Reshaping a minibinder against a limonene-1,2-epoxide hydrolase domain

A proline set within a helix is the most distinctive residue of this site, lying among phenylalanines, a methionine and tryptophans. The target is a limonene-1,2-epoxide hydrolase domain-containing protein from Betaproteobacteria, possibly one domain of it. All structures and binding effects described here were computed, and none was measured.

Target sequence: MQSTLEQRNIDIVRNFCADWSKCSNQALLPYFTEDAVYHNMPWAPLKGHQAIGDFLAPFWSMLDSITFDVLNIAANGAVIFTERVDYFRFKNGGKLDLPVNGVFELNAEGKITQWREYWDLADWIKQGGPAG

Starting minibinder, 77 residues: KKDDLDDEDDPFYEFMAEYLRKMAEVFMERYLKENPDAEYTLETLEKAIEEYGKDNPFFDMLMRLLEEIMKKRKKKQ

Predicted starting complex, target first:
């Protein structure tokens, strides 16, 4: 059973995931608080809009498209869990189909304060090139 | 693993090198905008990476990429 607040938080995270297809910092950064932490577990965390934006910007110039396919989503208060497959299609013909579990923490205003991304680096490396 | 970052013929390393070059361009563009008297040089790029990338998880990889570029420039002289 989900509260009204939990459903709002789910809707926000669904919208965030859908907006990745816009391939744009302008579309995505407003979802985060100014001091948000974006943590892909294989690497060190990124803190704040500038660090997050700098991480994302090279991808936008390299991607033909990206889709977050949300398979399952659940809320525990302000903590939102997604099971996804993220489909990257690169301009050079490369492809990456990446299974991801993502955890989002939202504040009372519905902004992302923390986003943790659990995925397999070895799988990404195996798929990471055109020959992959 | 160690080889993920240094293998010049591996498609993953080629992808990462291109990604890191584009990230360095983001830093350089920002640095030149904020420092309009700065020159477009490898020394300026080093300053830009240090200024904007020091806390970035790819900082060491960026500095290694820059070092390799400077080494190749030095060999051509």
């Amino acid at each position: 059973m989900q509260s009204t607040l939990e459903q709002r938080n789910i809707d926000i995270v669904r919208n965030f995931c859908a907006d990745w297809s816009k391939c744009s910092n302008q579309a995505l950064l407003p979802y985060f608080t100014e001091d948000a932490v974006y943590h892909n577990m294989p690497w060190a965390p990124l803190k704040g809009h500038q660090a997050i934006g700098d991480f994302l910007a090279p991808f936008w110039s390299m991607l033909d498209s990206i889709t977050f396919d949300v398979l399952n989503i659940a809320a525990n208060g302000a903590v939102i869990f997604t099971e996804r497959v993220d489909y990257f299609r690169f301009k050079n013909g490369g492809k990456l189909d990446l299974p991801v579990n993502g955890v989002f923490e939202l504040n009372a205003e519905g902004k992302i304060t923390q986003w943790r991304e659990y995925w397999d680096l070895a799988d990404w490396i195996k798929q990471g090139g055109p020959a992959g | 693993k160690k080889d993920d970052l240094d293998d010049e013929d591996d498609p993953f390393y080629e992808f990462m090198a291109e990604y890191l070059r584009k990230m360095a361009e983001v830093f350089m563009e920002r640095y030149l905008k904020e420092n309009p008297d700065a020159e477009y040089t490898l020394e300026t790029l080093e300053k830009a990476i240090e200024e904007y990338g020091k806390d970035n998880p790819f900082f060491d990889m960026l500095m290694r990429l820059l070092e390799e570029i400077m080494k190749k420039r030095k060999k051509k002289q």

The binder's first helix lay across that proline, target P58, reaching from target W124 to Q50 and D54. A binder loop carrying P57 and F58 met the target around W43. Every mutation below was in the binder and was made on the best design so far.

Variant 1. M16E and E18L altered the first helix, and P57Y the loop. M16 had no steady contact, E18 touched target M62, and P57 rested on target A44 and L46. Predicted binding was much weaker. Y57 added contacts and hydrogen-bonded to the target A44 backbone, but binder F15 lost target W124. Placing E16's charge near nonpolar target P130 may have been costly.

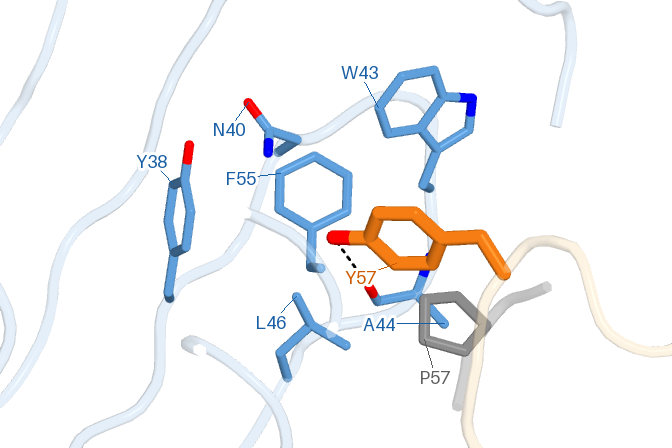
P57Y beside target W43, A44, L46 and F55, with the old side chain gray, the new one orange and target residues blue. Here and below, any dashes link polar atoms that lie close in one sampled model; the text follows the consensus of the predictions, so the two can differ.

Variant 2. D4P changed a loop residue with no steady contact, alongside Y19F and F58W. Y19 lay against target P58, F59 and M62 and hydrogen-bonded to the F55 backbone; binder F58 touched target W43 and F55. The ranking was essentially unchanged. In a shifted pose, F19 lacked the hydrogen bond, while both new rings reached target P130. Extra packing may have offset the loss.

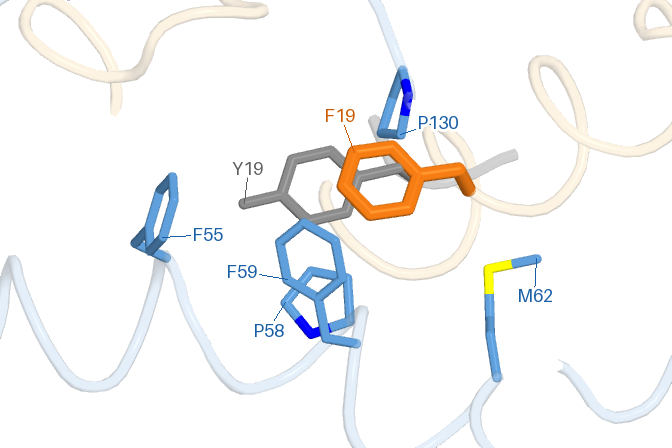
Y19F among target F55, P58, F59, M62 and P130.

Variant 3. K22E, V26F and R30M all lay in the first helix. K22 had covered target P58, S61 and M62, V26 had grazed D54 and A57, and R30 had touched Q50 and formed a salt bridge with D54. The modelled interaction became far weaker. The pose moved, E22 hydrogen-bonded to target S61 but left M62, and M30 made no lasting contact. Losing the salt bridge plausibly contributed.

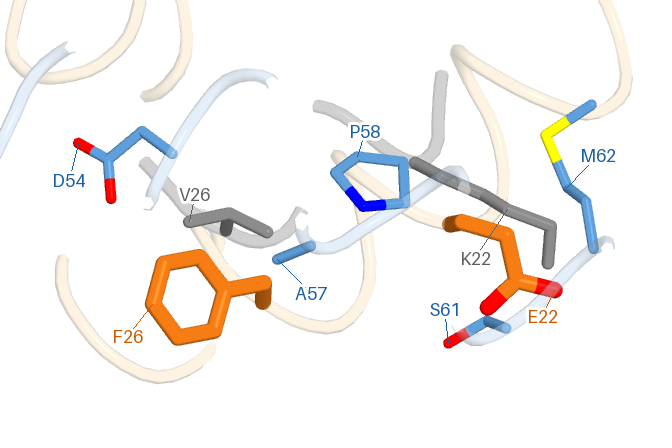
K22E and V26F near target D54, A57, P58, S61 and M62.

Variant 4. D4F was combined with F15E and F58E. D4 had no stable partner, F15 nestled among target F59, M62, F90 and W124, and binder F58 met target W43 and F55. This variant ranked far worse, and no reliable pose emerged. Carboxylates are costly to bury, so they probably suited these greasy patches poorly.

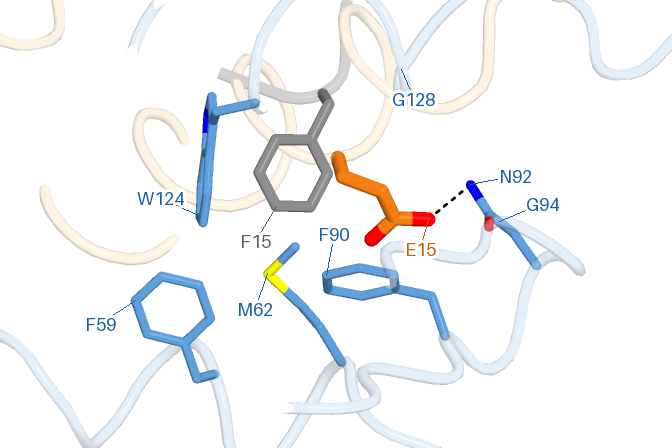
F15E with target F59, M62, F90 and W124.

Variant 5. F15V, Y19L and K22L put aliphatic side chains along the helix face that had covered target P58, F59, M62 and their neighbours. The design was predicted to bind much more weakly, and its placement was uncertain. Removing both rings at once may have left too little to fill the site.

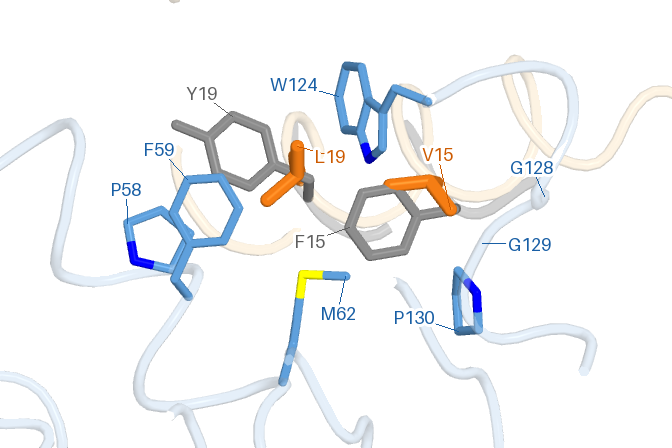
F15V and Y19L near target P58, F59, M62 and W124.

Variant 6. F15V was paired with K22R, again changing the ring beside target F90 and W124 and the lysine over target P58, S61 and M62. Predicted binding stayed about level. V15 kept only target M62 and F90, and R22 hydrogen-bonded to S61. As the pose shifted, binder F12 reached target F90 and L96, perhaps compensating for the smaller residue at 15.

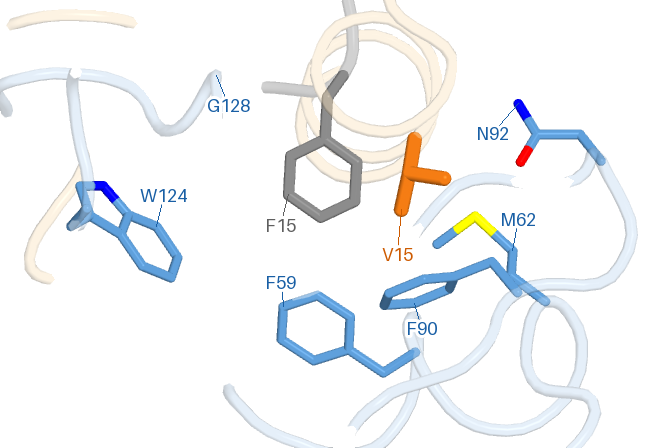
F15V beside target F59, M62, F90 and W124.

Variant 7. F12Y added a hydroxyl to the ring touching target W124 and I125, and Y19A removed the ring against target P58, F59 and M62. The ranking fell sharply, with no dependable pose. The gap left by alanine is the likelier cause, although neither mutation was tried alone.

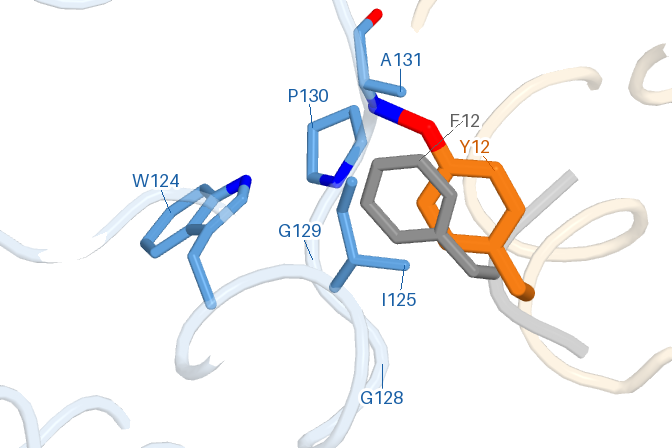
F12Y near target W124, I125, G128 and P130.

Variant 8. K1L replaced a terminal lysine with no steady contact, and K22I the lysine lying across target P58, S61 and M62. This variant was predicted to bind more tightly and became the best design so far, carrying both mutations forward. I22 kept the same partners, while L1 stayed off the target. An uncharged, branched side chain may suit this largely nonpolar patch better than lysine.

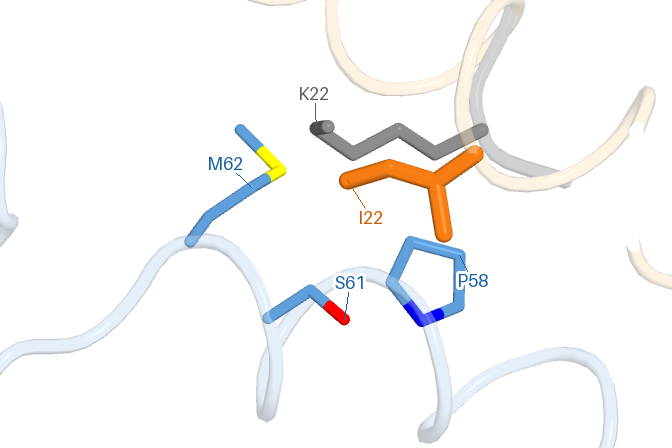
K22I against target P58, S61 and M62.

Variant 9. A38E and N56L changed loop residues: A38 made no lasting contact, and N56 brushed target F55. The modelled interaction weakened. L56 settled against target L46 and A51, but binder Y19 lost target M62. Packing gained at the edge may have disturbed the centre.

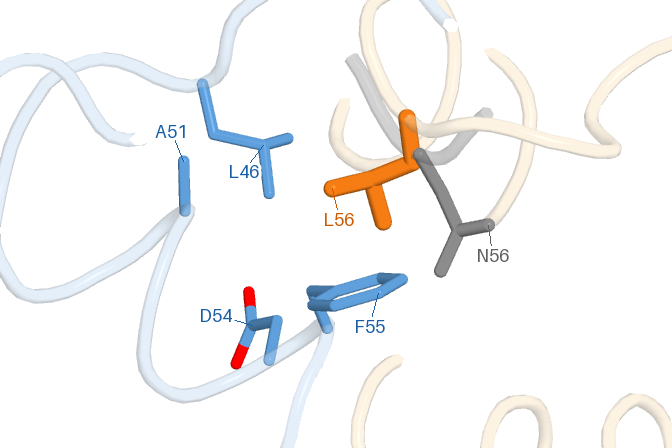
N56L near target L46, A51, D54 and F55.

Variant 10. E25L in the first helix and R64Q in the third removed charges that had no steady target partner. The design ranked worse. Neither new residue engaged the target, and the small rearrangements elsewhere do not explain the result.

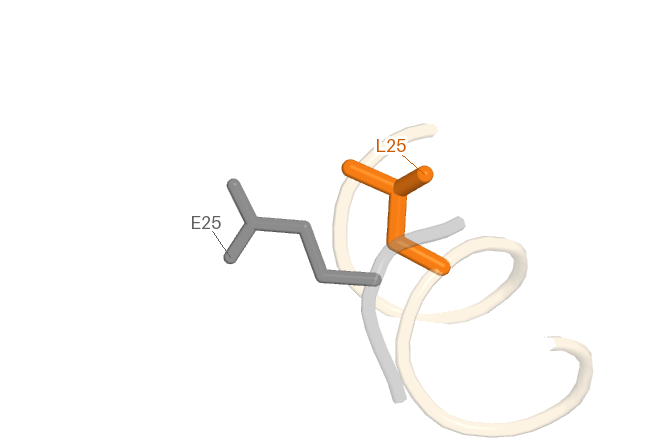
E25L, with no target residue close enough to be drawn.

Variant 11. D55E and N56L altered adjacent loop residues that had skimmed target L46 and F55, respectively. Weaker binding was predicted. E55 made only glancing contacts, and L56 lay against target D54 and F55. Binder Y19 again lost target M62, so the leucine's new packing appeared to bring no net benefit.

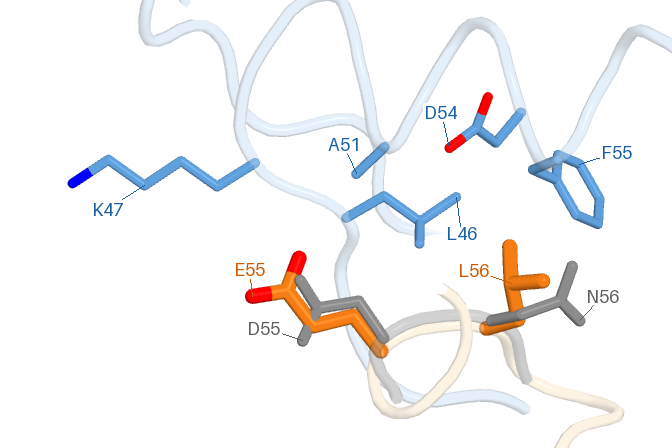
N56L and D55E near target L46, K47, A51, D54 and F55.

Variant 12. P11G, at a first-helix proline that grazed target G128, joined D55E and N56L, at the loop positions skimming target L46 and F55. The result ranked worse than the best design so far. G11 only brushed the target, though binder F12 gained target L121, W124 and I125. Every variant containing N56L lost ground, which hints that the loop favoured asparagine.

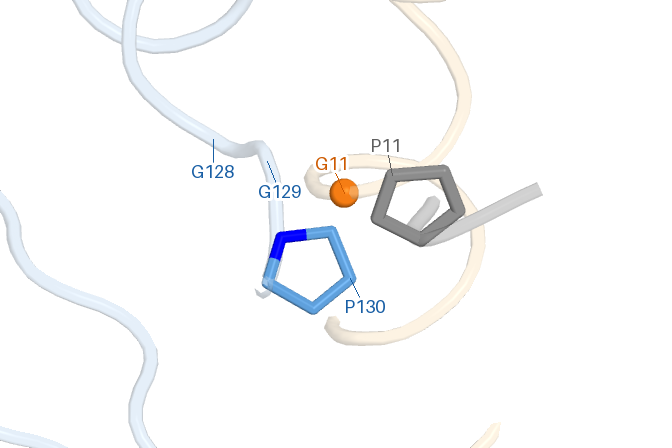
P11G beside target G128, G129 and P130.

Variant 13. P11H, R30S and M61L came together. P11 had lightly touched target G128, R30 had engaged target Q50 and D54, and binder M61 in the third helix had no regular contact. Predicted binding dropped steeply, and no pose could be trusted. Serine cannot replace arginine's reach or charge, though the other mutations may share the blame.

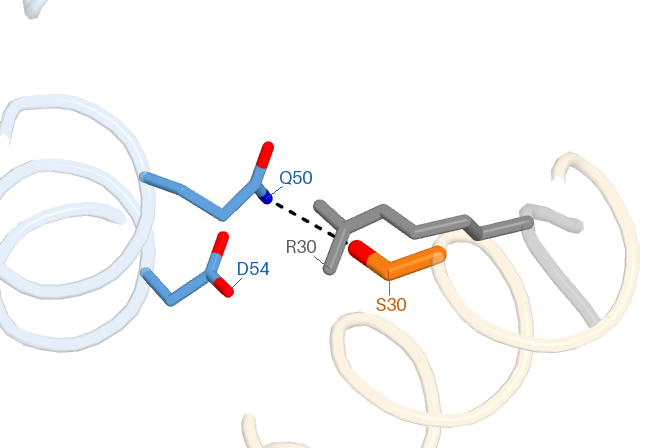
R30S near target Q50 and D54.

Variant 14. D55N changed a loop residue barely in reach of target L46, and F58M replaced the ring against target W43, F55 and F59. The modelled interaction was much weaker. M58 kept target W43 and F55 but not F59, and binder P57 lost both W43 and F55. A flexible methionine probably supported this aromatic cluster less well than a ring.

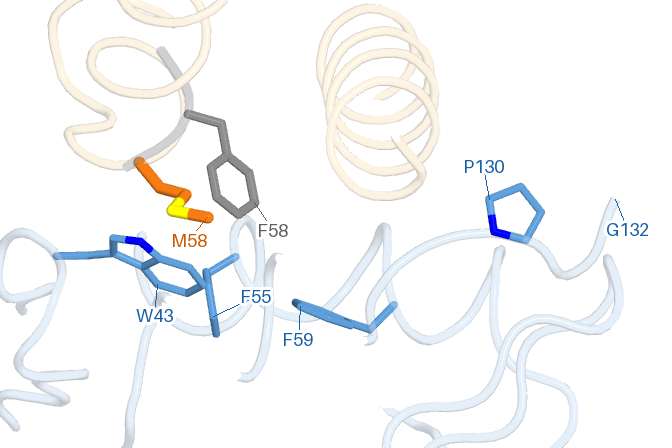
F58M among target W43, F55, F59 and P130.

Variant 15. V26K replaced the valine grazing target D54, and R30Y the arginine that touched target Q50 and paired with D54. The variant ranked far worse. Y30 hydrogen-bonded to both residues, while K26 found no steady partner. Neutral hydrogen bonds apparently could not stand in for the salt bridge.

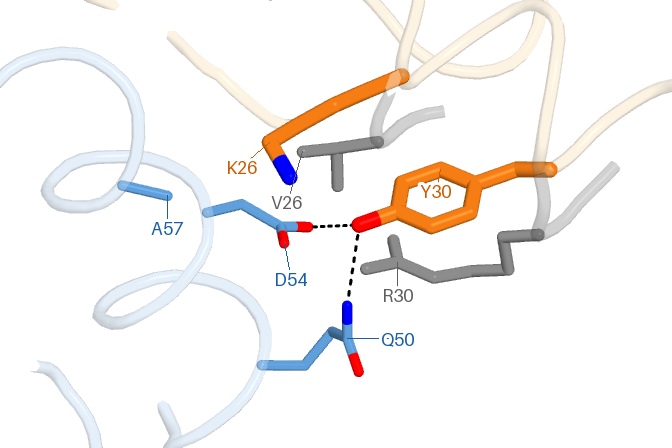
R30Y and V26K near target Q50, D54 and A57.

Variant 16. P11G and V26N changed residues that lightly touched target G128 and D54, respectively, and R64Q changed one without steady contact. Tighter binding was predicted, and all three were carried forward in the new best design so far. G11 formed a backbone hydrogen bond with target G128, binder F12 gained target L121, W124 and I125, and N26 brushed target A57 and P58. Removing the proline ring may have let the backbones approach. However, P11G and R64Q had each appeared in a variant that ranked worse, so no single mutation can be credited.

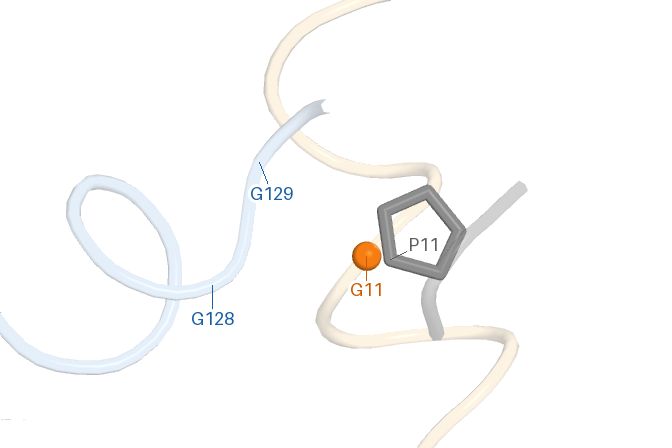
P11G beside target G128 and G129.

Variant 17. K2L, E39K and D55E changed loop residues, none in steady contact with the target. The modelled interaction got weaker. The replacements also stayed clear of the target, and binder P57 lost target L46, but the contacts offer no clear explanation.

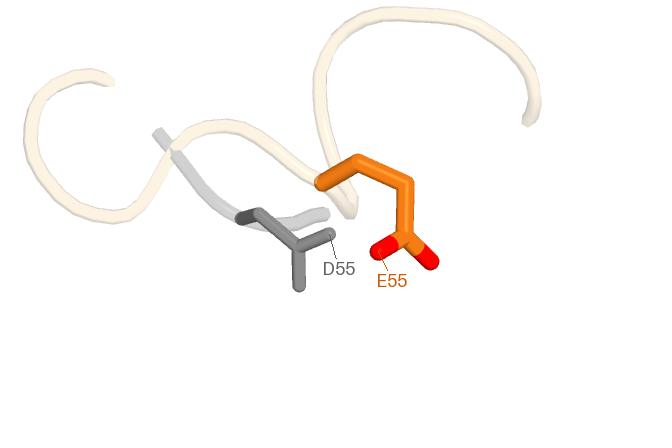
D55E, with no target residue close enough to be drawn.

Variant 16 was the best design overall. It carried K1L, P11G, K22I, V26N and R64Q, ranked better than the start, and had a confidently predicted interface.

Final sequence: LKDDLDDEDDGFYEFMAEYLRIMAENFMERYLKENPDAEYTLETLEKAIEEYGKDNPFFDMLMQLLEEIMKKRKKKQ

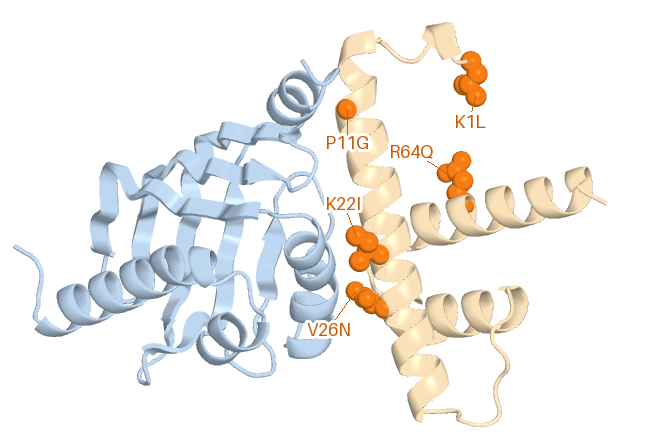
The final complex, with the target pale blue, the binder pale orange and side chains that differ from the start as orange spheres.

For this target, the predictions favoured a helix with a largely nonpolar face. Binder F12 covered target L121, W124 and I125, and F15 met target F59, M62, F90 and W124, although valine at 15 was tolerated alongside K22R. An aromatic ring at 19 and isoleucine at 22 suited the surface around target P58 and M62. At one end, glycine at 11 accompanied backbone hydrogen bonding to target G128. At the other, arginine at 30 paired with target D54. In the binder loop, the predictions favoured keeping N56, P57 and an aromatic residue at 58 against target W43 and F55.

They disfavoured acidic side chains in the nonpolar patches, losing the ring at 19 or 58, replacing R30, and putting leucine at 56. Because the mutations always came in groups, these preferences are inferences, and added contacts alone did not guarantee tighter predicted binding.